Antibody variants against large ribosomal subunit protein bL21

The target is large ribosomal subunit protein bL21 from Psychrobacter arcticus: MYAVIKTGGKQHRVVVNELLKVELLKAETGETIKFEDVLMIVDGETVKIGQPIVEGASVEVEVVEHGRGEKIRIVKHNRRKHYHKEQGHRQWYTLLKIKAINA

Starting antibody Fv, numbered sequentially along each chain: VH: EVQLVESGAEVKKPGSSVKVSCKASGDTFSKGTISWVRQAPGQGLEWMGGIILSLDKANYAQKFQGRVTITADESTSTAYMELSSLRSEDTAVYYCARRSWTRSPSSSRSKLKAVWGQGTTVTVSS VL: QSALTQPASVSGSLGQSVTISCTGSSSNGFEIVFVSWYQQHPGKAPNLMIYDEDRPSGVSNRFSGSKSGNTASLTISGLQAEDEADYYCSSPADHGYRVFGGGTKLTVL

Predicted structure:
């Protein structure tokens, strides 16, 4: 069984016990969140497609941590570390653990 | 009502270890986090690490990585912080803290609760 | 050395307002997010006053939090003698870590 949820303007395919990075959420580490923006649920041969959401469906997650993505690296040349100045902009993310998919 | 009760004060010699306990009451010990924060005399608060109870996942401040171990026992509703290789700079009050919240889908986090233990004084001296 | 910078002390008179700042360290490139504010009276454990811009149950509405750029602010209006305490800001950091500011001593005159 998997679901497709929408958060942070992006769609995510999720399964129970998966770790998922999403756009930063206003949530504490250890908090449980219920997403109701479920676009689709697939359970074997059964498919529920939202119009635009699957009514009554939800995905429960737990907040594992907040973090920043990897630094953006523009060019890597010639093994000269001083020439590989990181143009570090890291986006905040929230790491979630998928706890339940409720159809 | 949630309460956190920490173990008693300890006097330790340099090079030894200390293990502080933090027992929760009035709460199921299955969700949320326990954090450990210390405060040296006359100094500010310093986050040492924390554990996500439902995941049994501990995170440690880089300064303490390799010296600190944070664990929890759901059956006794008790968290533990063990700090090894003690030095005089580790003399401090050690707090455990729990964040929990009652959350409505339609409201902000105005129901966030934070509960702190009373603090455990650890003195490291020769 | 904290990734969060607070003034060491602030003061205000009874009934007035004060603001305590918390800025992510520019030398470390530390970006604040969801800043929490804690009040600590001498000999006691800290108490959560503000999470981001929200006030927990039981906290007086004289306390408010805000953020502009990389600076969070705690504002205490209608100062009372009991507000005299140390105040700490805290923010999430990378890898599930958390940092505290160095603390600000509030003196009520």

All structures and binding effects described here are computed predictions, not laboratory measurements.

How does the starting design respond to heavy-chain K57L in CDR-H2 with light-chain F34L in CDR-L1?

Result: Predicted binding is about the same, so the start remains the working design. Heavy-chain L57 loses the lysine's salt bridge to target E65 and only grazes V64. Light-chain L34 lies against target K26 and A27, whereas phenylalanine covers L24 through K26.

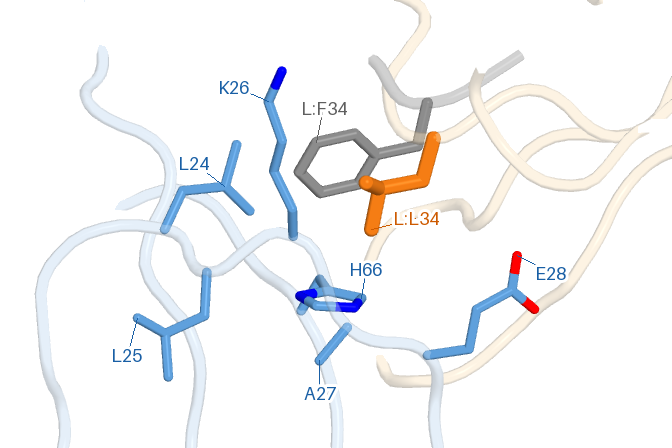
Light-chain F34L near target L24 through E28, with the old side chain gray, the new one orange and target residues blue. Only one of the repeated predictions is pictured each time, with dashes for its possible hydrogen bonds; a bond that most other predictions lack is treated as absent in the text.

What follows from heavy-chain R109Y in CDR-H3 with light-chain F34D?

Result: This design is predicted to bind more weakly and is set aside. Heavy-chain Y109 loses arginine's salt bridge to target E31 and hydrogen bond to the K26 backbone. Light-chain D34 retains target K26 but loses L24 and L25, poor partners for a charged group. Either change could be responsible.

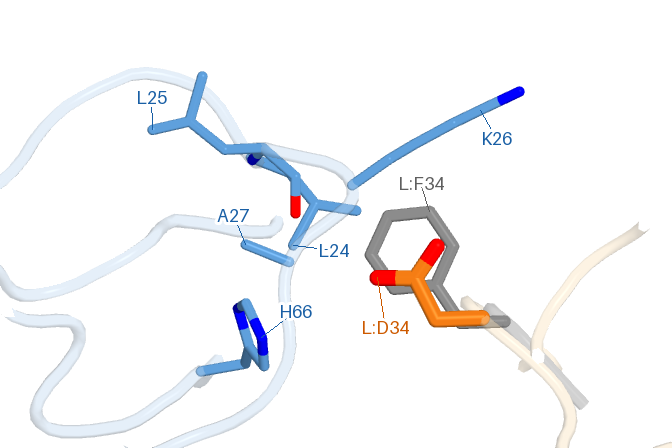
Light-chain F34D beside target L24, L25 and K26.

What about heavy-chain W101R/R109D in CDR-H3 with light-chain G96D in CDR-L3?

Result: Predicted binding holds level, and the working design stays. Heavy-chain R101 trades tryptophan's packing against target E28 and G30 for a salt bridge to E31 and a backbone hydrogen bond to T32. Heavy-chain D109 disengages, while light-chain D96 adds contact with target T29 and E65. Gains and losses may cancel.

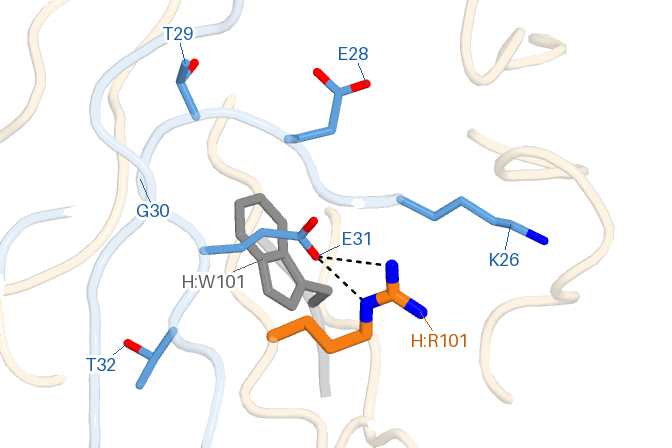
Heavy-chain W101R beside target E28, G30, E31 and T32.

Does the light-chain framework change Y51K matter?

Result: It makes little predicted difference and is not kept. Lysine preserves the packing against target E28 and pairs with target E31, but heavy-chain R109 loses its own bridge to that glutamate, suggesting a simple exchange of partners.

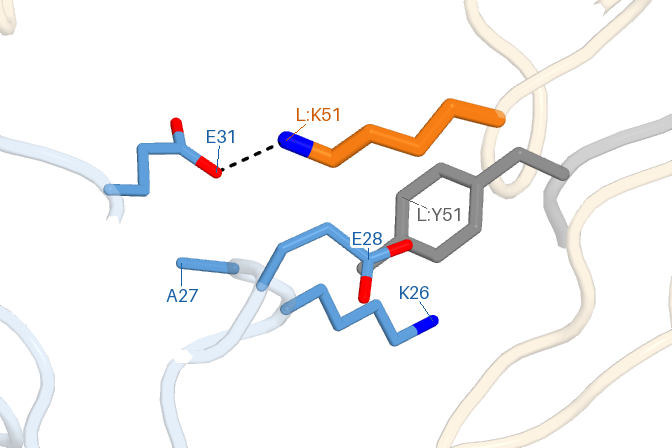
Light-chain Y51K near target E28 and E31.

What does light-chain D94E in CDR-L3 do?

Result: The design is predicted to bind more tightly and becomes the working design. Glutamate keeps the salt bridge to target R90 and the packing against R68, giving up a hydrogen bond to the R68 backbone but reaching W92. Its extra methylene probably lets it rest against the ring while preserving the charge pair.

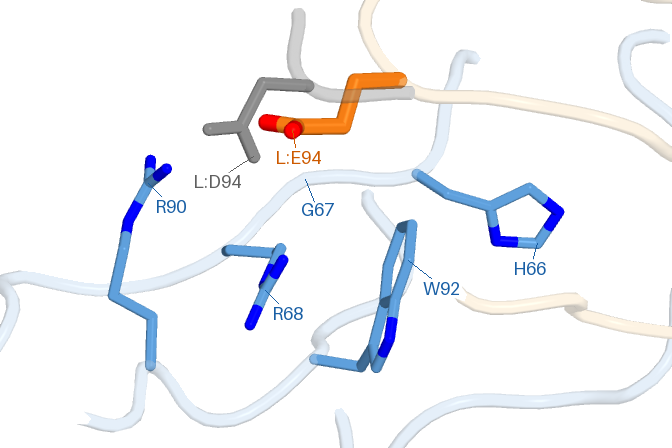
Light-chain D94E among target R68, R90 and W92.

How does light-chain V33I/D52R/G96R, spanning CDR-L1, CDR-L2 and CDR-L3, compare?

Result: It is predicted to bind slightly more tightly, and all three changes carry forward. Light-chain I33 adds target H66 to valine's contacts with L24 and W92. Light-chain R52 replaces a salt bridge to target K26 with one to E31 and hydrogen-bonds to the K26 backbone. Where glycine makes little contact, light-chain R96 lies along target T29 and V64 and pairs with E65. Both arginines plausibly suit this acidic surface, though no change can be credited alone.

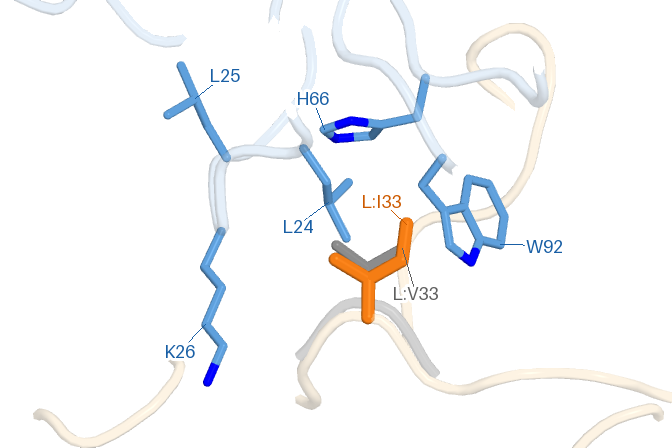
Light-chain V33I beside target L24, H66 and W92.

What happens with light-chain F34L by itself?

Result: Predicted binding is essentially unchanged, and phenylalanine stays. Both side chains rest against target K26, A27 and E28, so the aromatic ring appears dispensable.

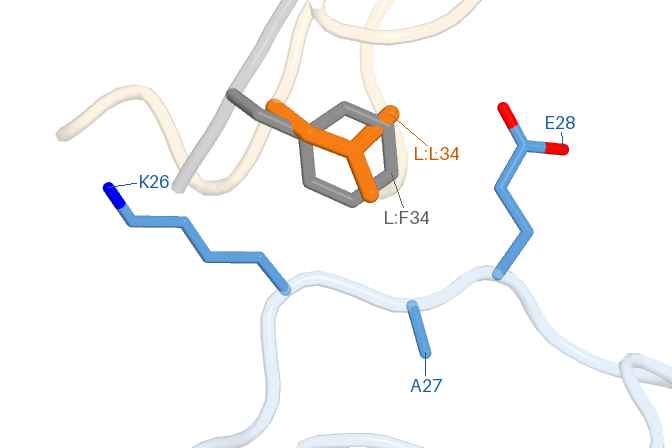
Light-chain F34L against target K26, A27 and E28.

What is the effect of heavy-chain W101G with light-chain R52D/R96G?

Result: The design is expected to bind more weakly and is dropped. The glycines give up heavy-chain packing against target E28, G30 and E31 and the light-chain bridge to target E65. Light-chain D52 pairs with target K26 again, and the antibody shifts position. Lost side-chain contact is a likely cause, although the changes cannot be separated.

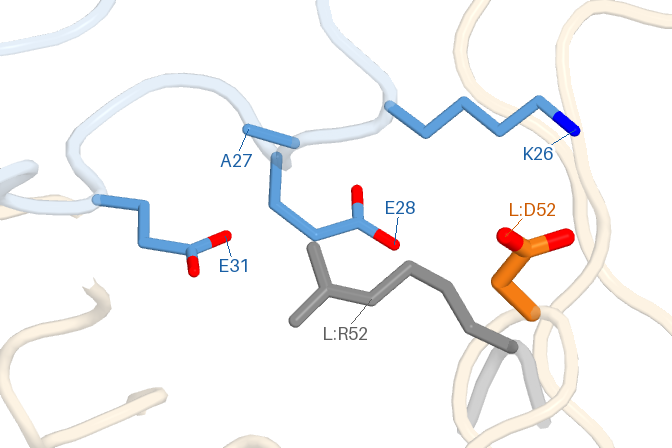
Light-chain R52D near target K26 and E31.

How does light-chain R52V/A93T, in CDR-L2 and CDR-L3, fare?

Result: It is predicted to bind more weakly, so the working design stands. Valine still touches target K26 but cannot reproduce arginine's hydrogen bond to that backbone or its bridge to target E31. Light-chain position 93 only brushes target H66 with either residue, which points to the missing arginine without proving it responsible.

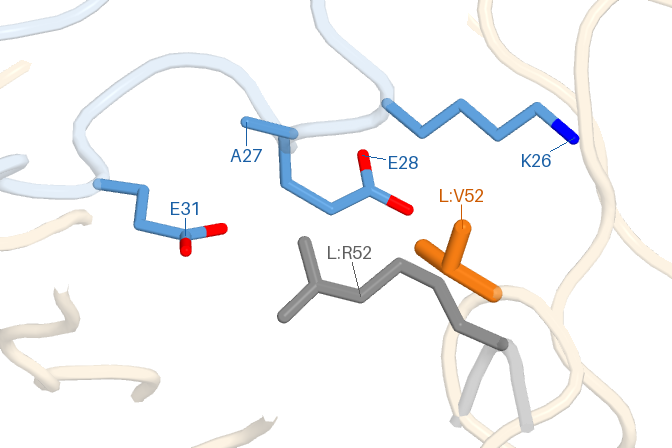
Light-chain R52V near target K26 and E31.

What does heavy-chain R99K in CDR-H3 do?

Result: Modelled binding stays about level, and the change is not kept. Lysine forms a salt bridge to target E28 where the working design's arginine has no consistent contact. The contacts do not explain why this brings no gain.

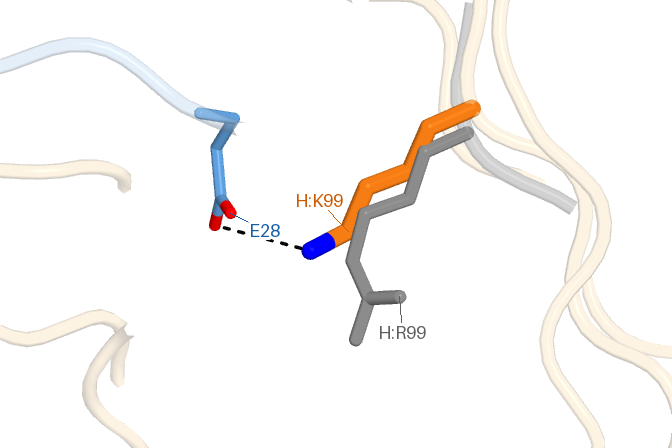
Heavy-chain R99K beside target E28.

And light-chain R98K in CDR-L3?

Result: Predicted binding is similar, and arginine stays. Either residue pairs with target E28, so a positive charge seems sufficient for that contact.

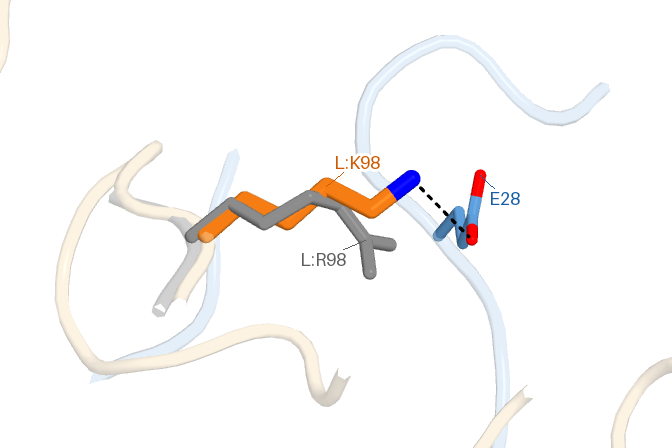
Light-chain R98K beside target E28.

What comes of heavy-chain G32R in CDR-H1 with light-chain E31W/I33Y in CDR-L1?

Result: This design is predicted to bind far more weakly and is discarded. In the working design, heavy-chain G32 sits near target G30 and E62, light-chain E31 engages target R68 and W92, and light-chain I33 meets target L24, H66 and W92. The variant cannot be placed reliably on the target, so crowding by the larger side chains is only a possible explanation.

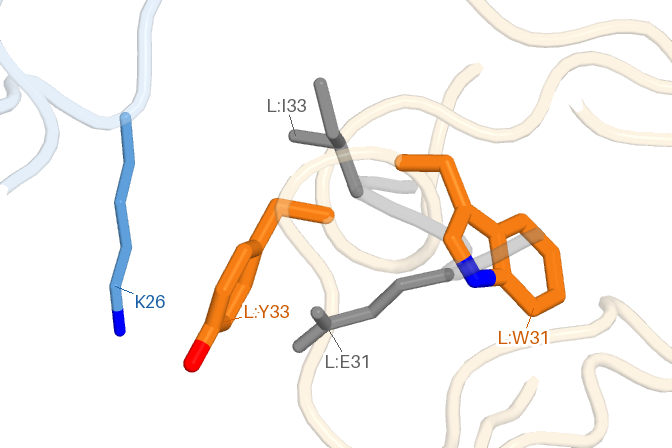
Light-chain E31W/I33Y near target K26, with the old binder overlaid on the new pose.

How does heavy-chain T33H/W101N, in CDR-H1 and CDR-H3, fare with light-chain R96S?

Result: The combination is modelled to bind more weakly and is not adopted. Heavy-chain H33 makes fuller contact with target T29, and heavy-chain N101 hydrogen-bonds to target T32 but loses E28 and G30. Light-chain S96 bonds to the target V64 backbone instead of pairing with E65, and light-chain R52 loses its bridge to target E31. The new hydrogen bonds apparently fail to offset these losses.

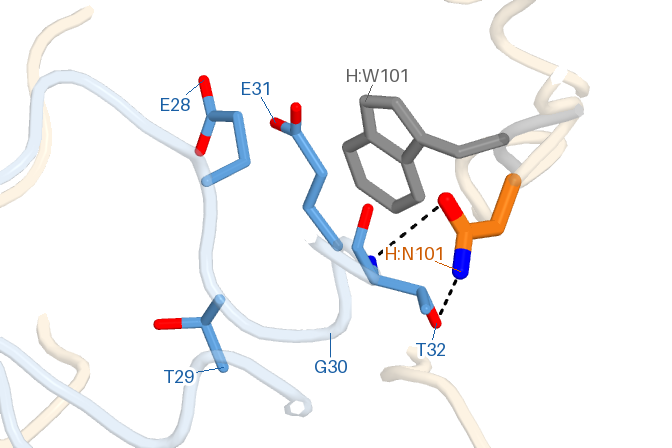
Heavy-chain W101N along target E28 through T32.

Does light-chain E31Q alter the picture?

Result: Predicted binding hardly moves, and glutamate stays. Glutamine keeps the hydrogen bond and packing with target W92 but loses the salt bridge to R68, suggesting that this charge pair contributes little.

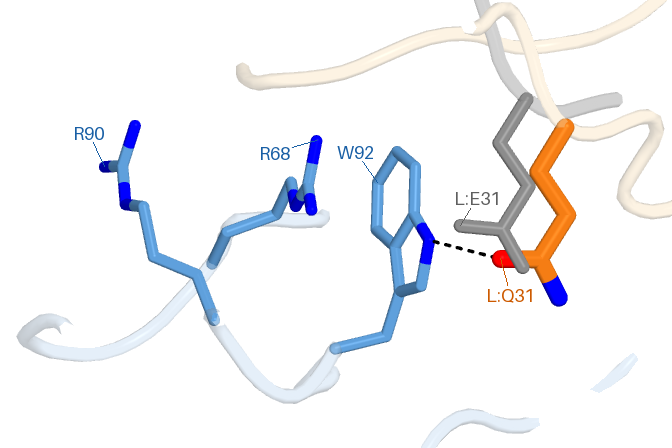
Light-chain E31Q near target R68 and W92.

What do heavy-chain K57L and light-chain F34L do in the present working design?

Result: This design is predicted to bind slightly more tightly and becomes the working design. Light-chain L34 keeps target K26, A27 and E28, heavy-chain L57 grazes target V64, and light-chain P92 gains contact with target E28. Unlike in the start, heavy-chain K57 has no bridge to lose, and target E65 pairs with light-chain R96. That may explain why the same changes fare differently here.

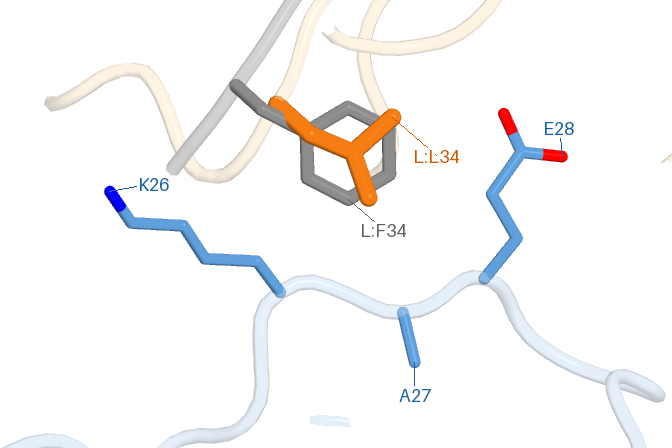
Light-chain F34L beside target K26, A27 and E28.

What about heavy-chain W101R with light-chain I33V?

Result: The design is predicted to bind far more weakly and is rejected. Heavy-chain R101 pairs with target E31 and bonds to the T32 backbone but loses E28 and G30, while light-chain V33 loses target H66. Reduced packing may matter, but the contacts do not explain so large a drop, since heavy-chain W101R is tolerated in an earlier combination.

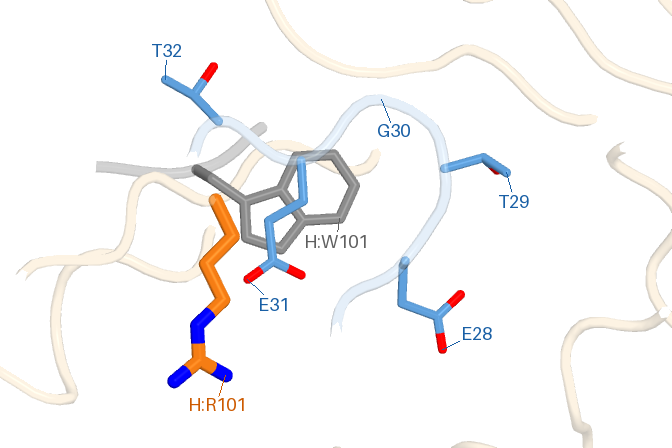
Heavy-chain W101R along target E28 through T32.

How does light-chain E31Y/R98H compare?

Result: Computed binding is about equal, and neither change is kept. Tyrosine gives up the hydrogen bond to target W92 but lies against both W92 and H66. Histidine loses the salt bridge to target E28. New contacts from light-chain F30 to target L24 and L25 may compensate.

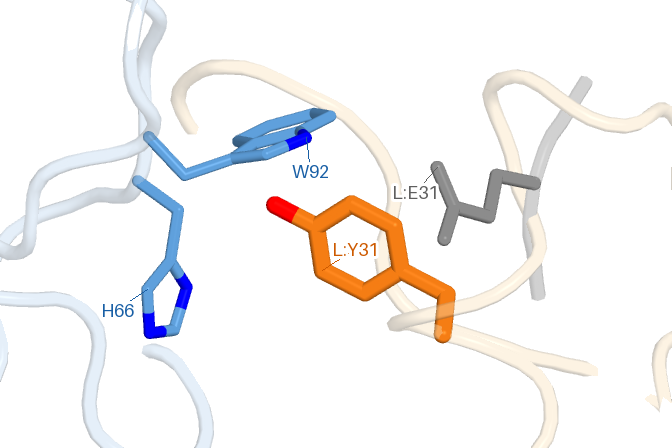
Light-chain E31Y near target H66 and W92, with the old binder overlaid on the new pose.

What does light-chain R98K do in this background?

Result: Predicted binding is again unchanged, and arginine remains. Lysine preserves the bridge to target E28, consistent with either basic residue serving here.

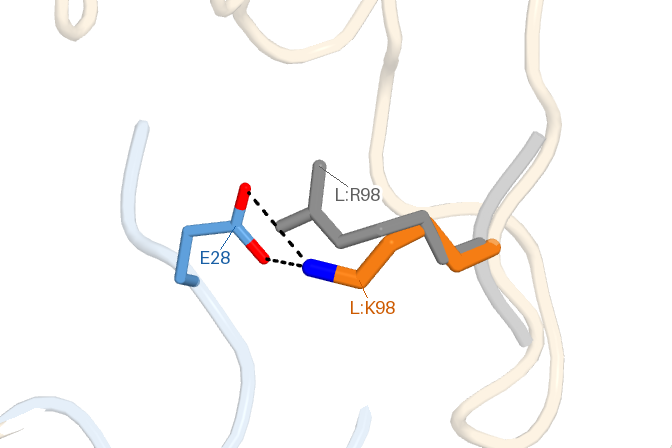
Light-chain R98K next to target E28.

What is the effect of light-chain Y51F in the framework?

Result: The design is expected to bind about as tightly, so tyrosine stays. Removing the hydroxyl removes a hydrogen bond to target E31, while the ring still rests against E28. That bond appears to add little.

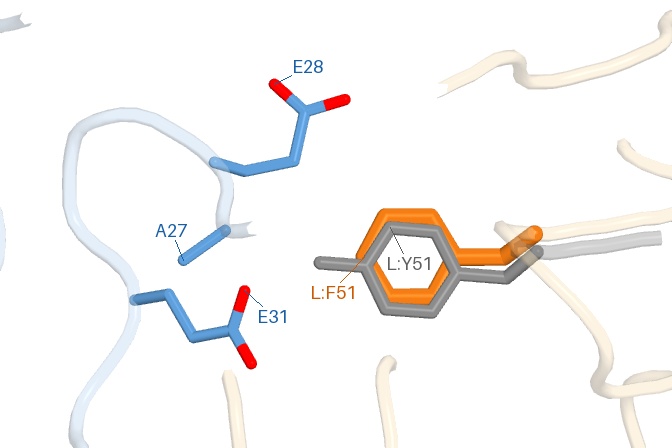
Light-chain Y51F near target E28 and E31.

The best design overall carries heavy-chain K57L and light-chain V33I/F34L/D52R/D94E/G96R, and is predicted to bind far more tightly than the start: VH: EVQLVESGAEVKKPGSSVKVSCKASGDTFSKGTISWVRQAPGQGLEWMGGIILSLDLANYAQKFQGRVTITADESTSTAYMELSSLRSEDTAVYYCARRSWTRSPSSSRSKLKAVWGQGTTVTVSS VL: QSALTQPASVSGSLGQSVTISCTGSSSNGFEIILVSWYQQHPGKAPNLMIYREDRPSGVSNRFSGSKSGNTASLTISGLQAEDEADYYCSSPAEHRYRVFGGGTKLTVL

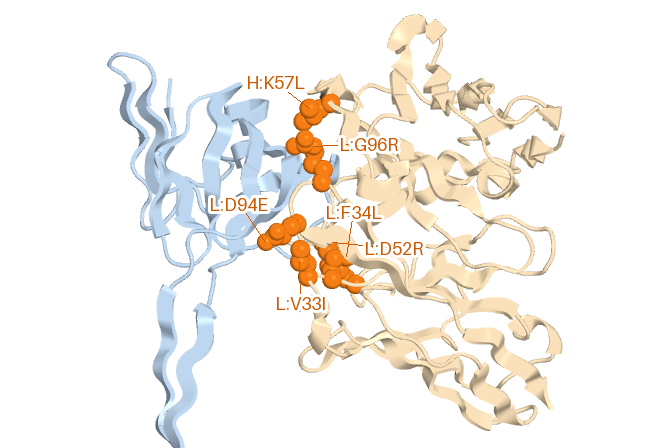
The final complex, with the target pale blue, the binder pale orange and side chains that differ from the start as orange spheres.

Against this target, the predictions favor matched charges supported by close packing. The clearest preference is for glutamate over aspartate at light-chain position 94, facing target R68, R90 and W92. Grouped changes also support arginines at light-chain positions 52 and 96, facing target E31 and E65, isoleucine at light-chain position 33 against target L24, H66 and W92, and tryptophan at heavy-chain position 101 across target E28, G30 and E31.

The light chain has more freedom elsewhere: position 34 accepts leucine or phenylalanine, 98 arginine or lysine, 31 glutamate or glutamine, and 51 tyrosine, phenylalanine or lysine. The predictions generally disfavor combinations that strip away the heavy-chain tryptophan or light-chain R52 or R96. They also disfavor enlarging heavy-chain position 32 and light-chain positions 31 and 33 together, and pairing light-chain F34D with heavy-chain R109Y. An added salt bridge or hydrogen bond does not by itself ensure tighter predicted binding.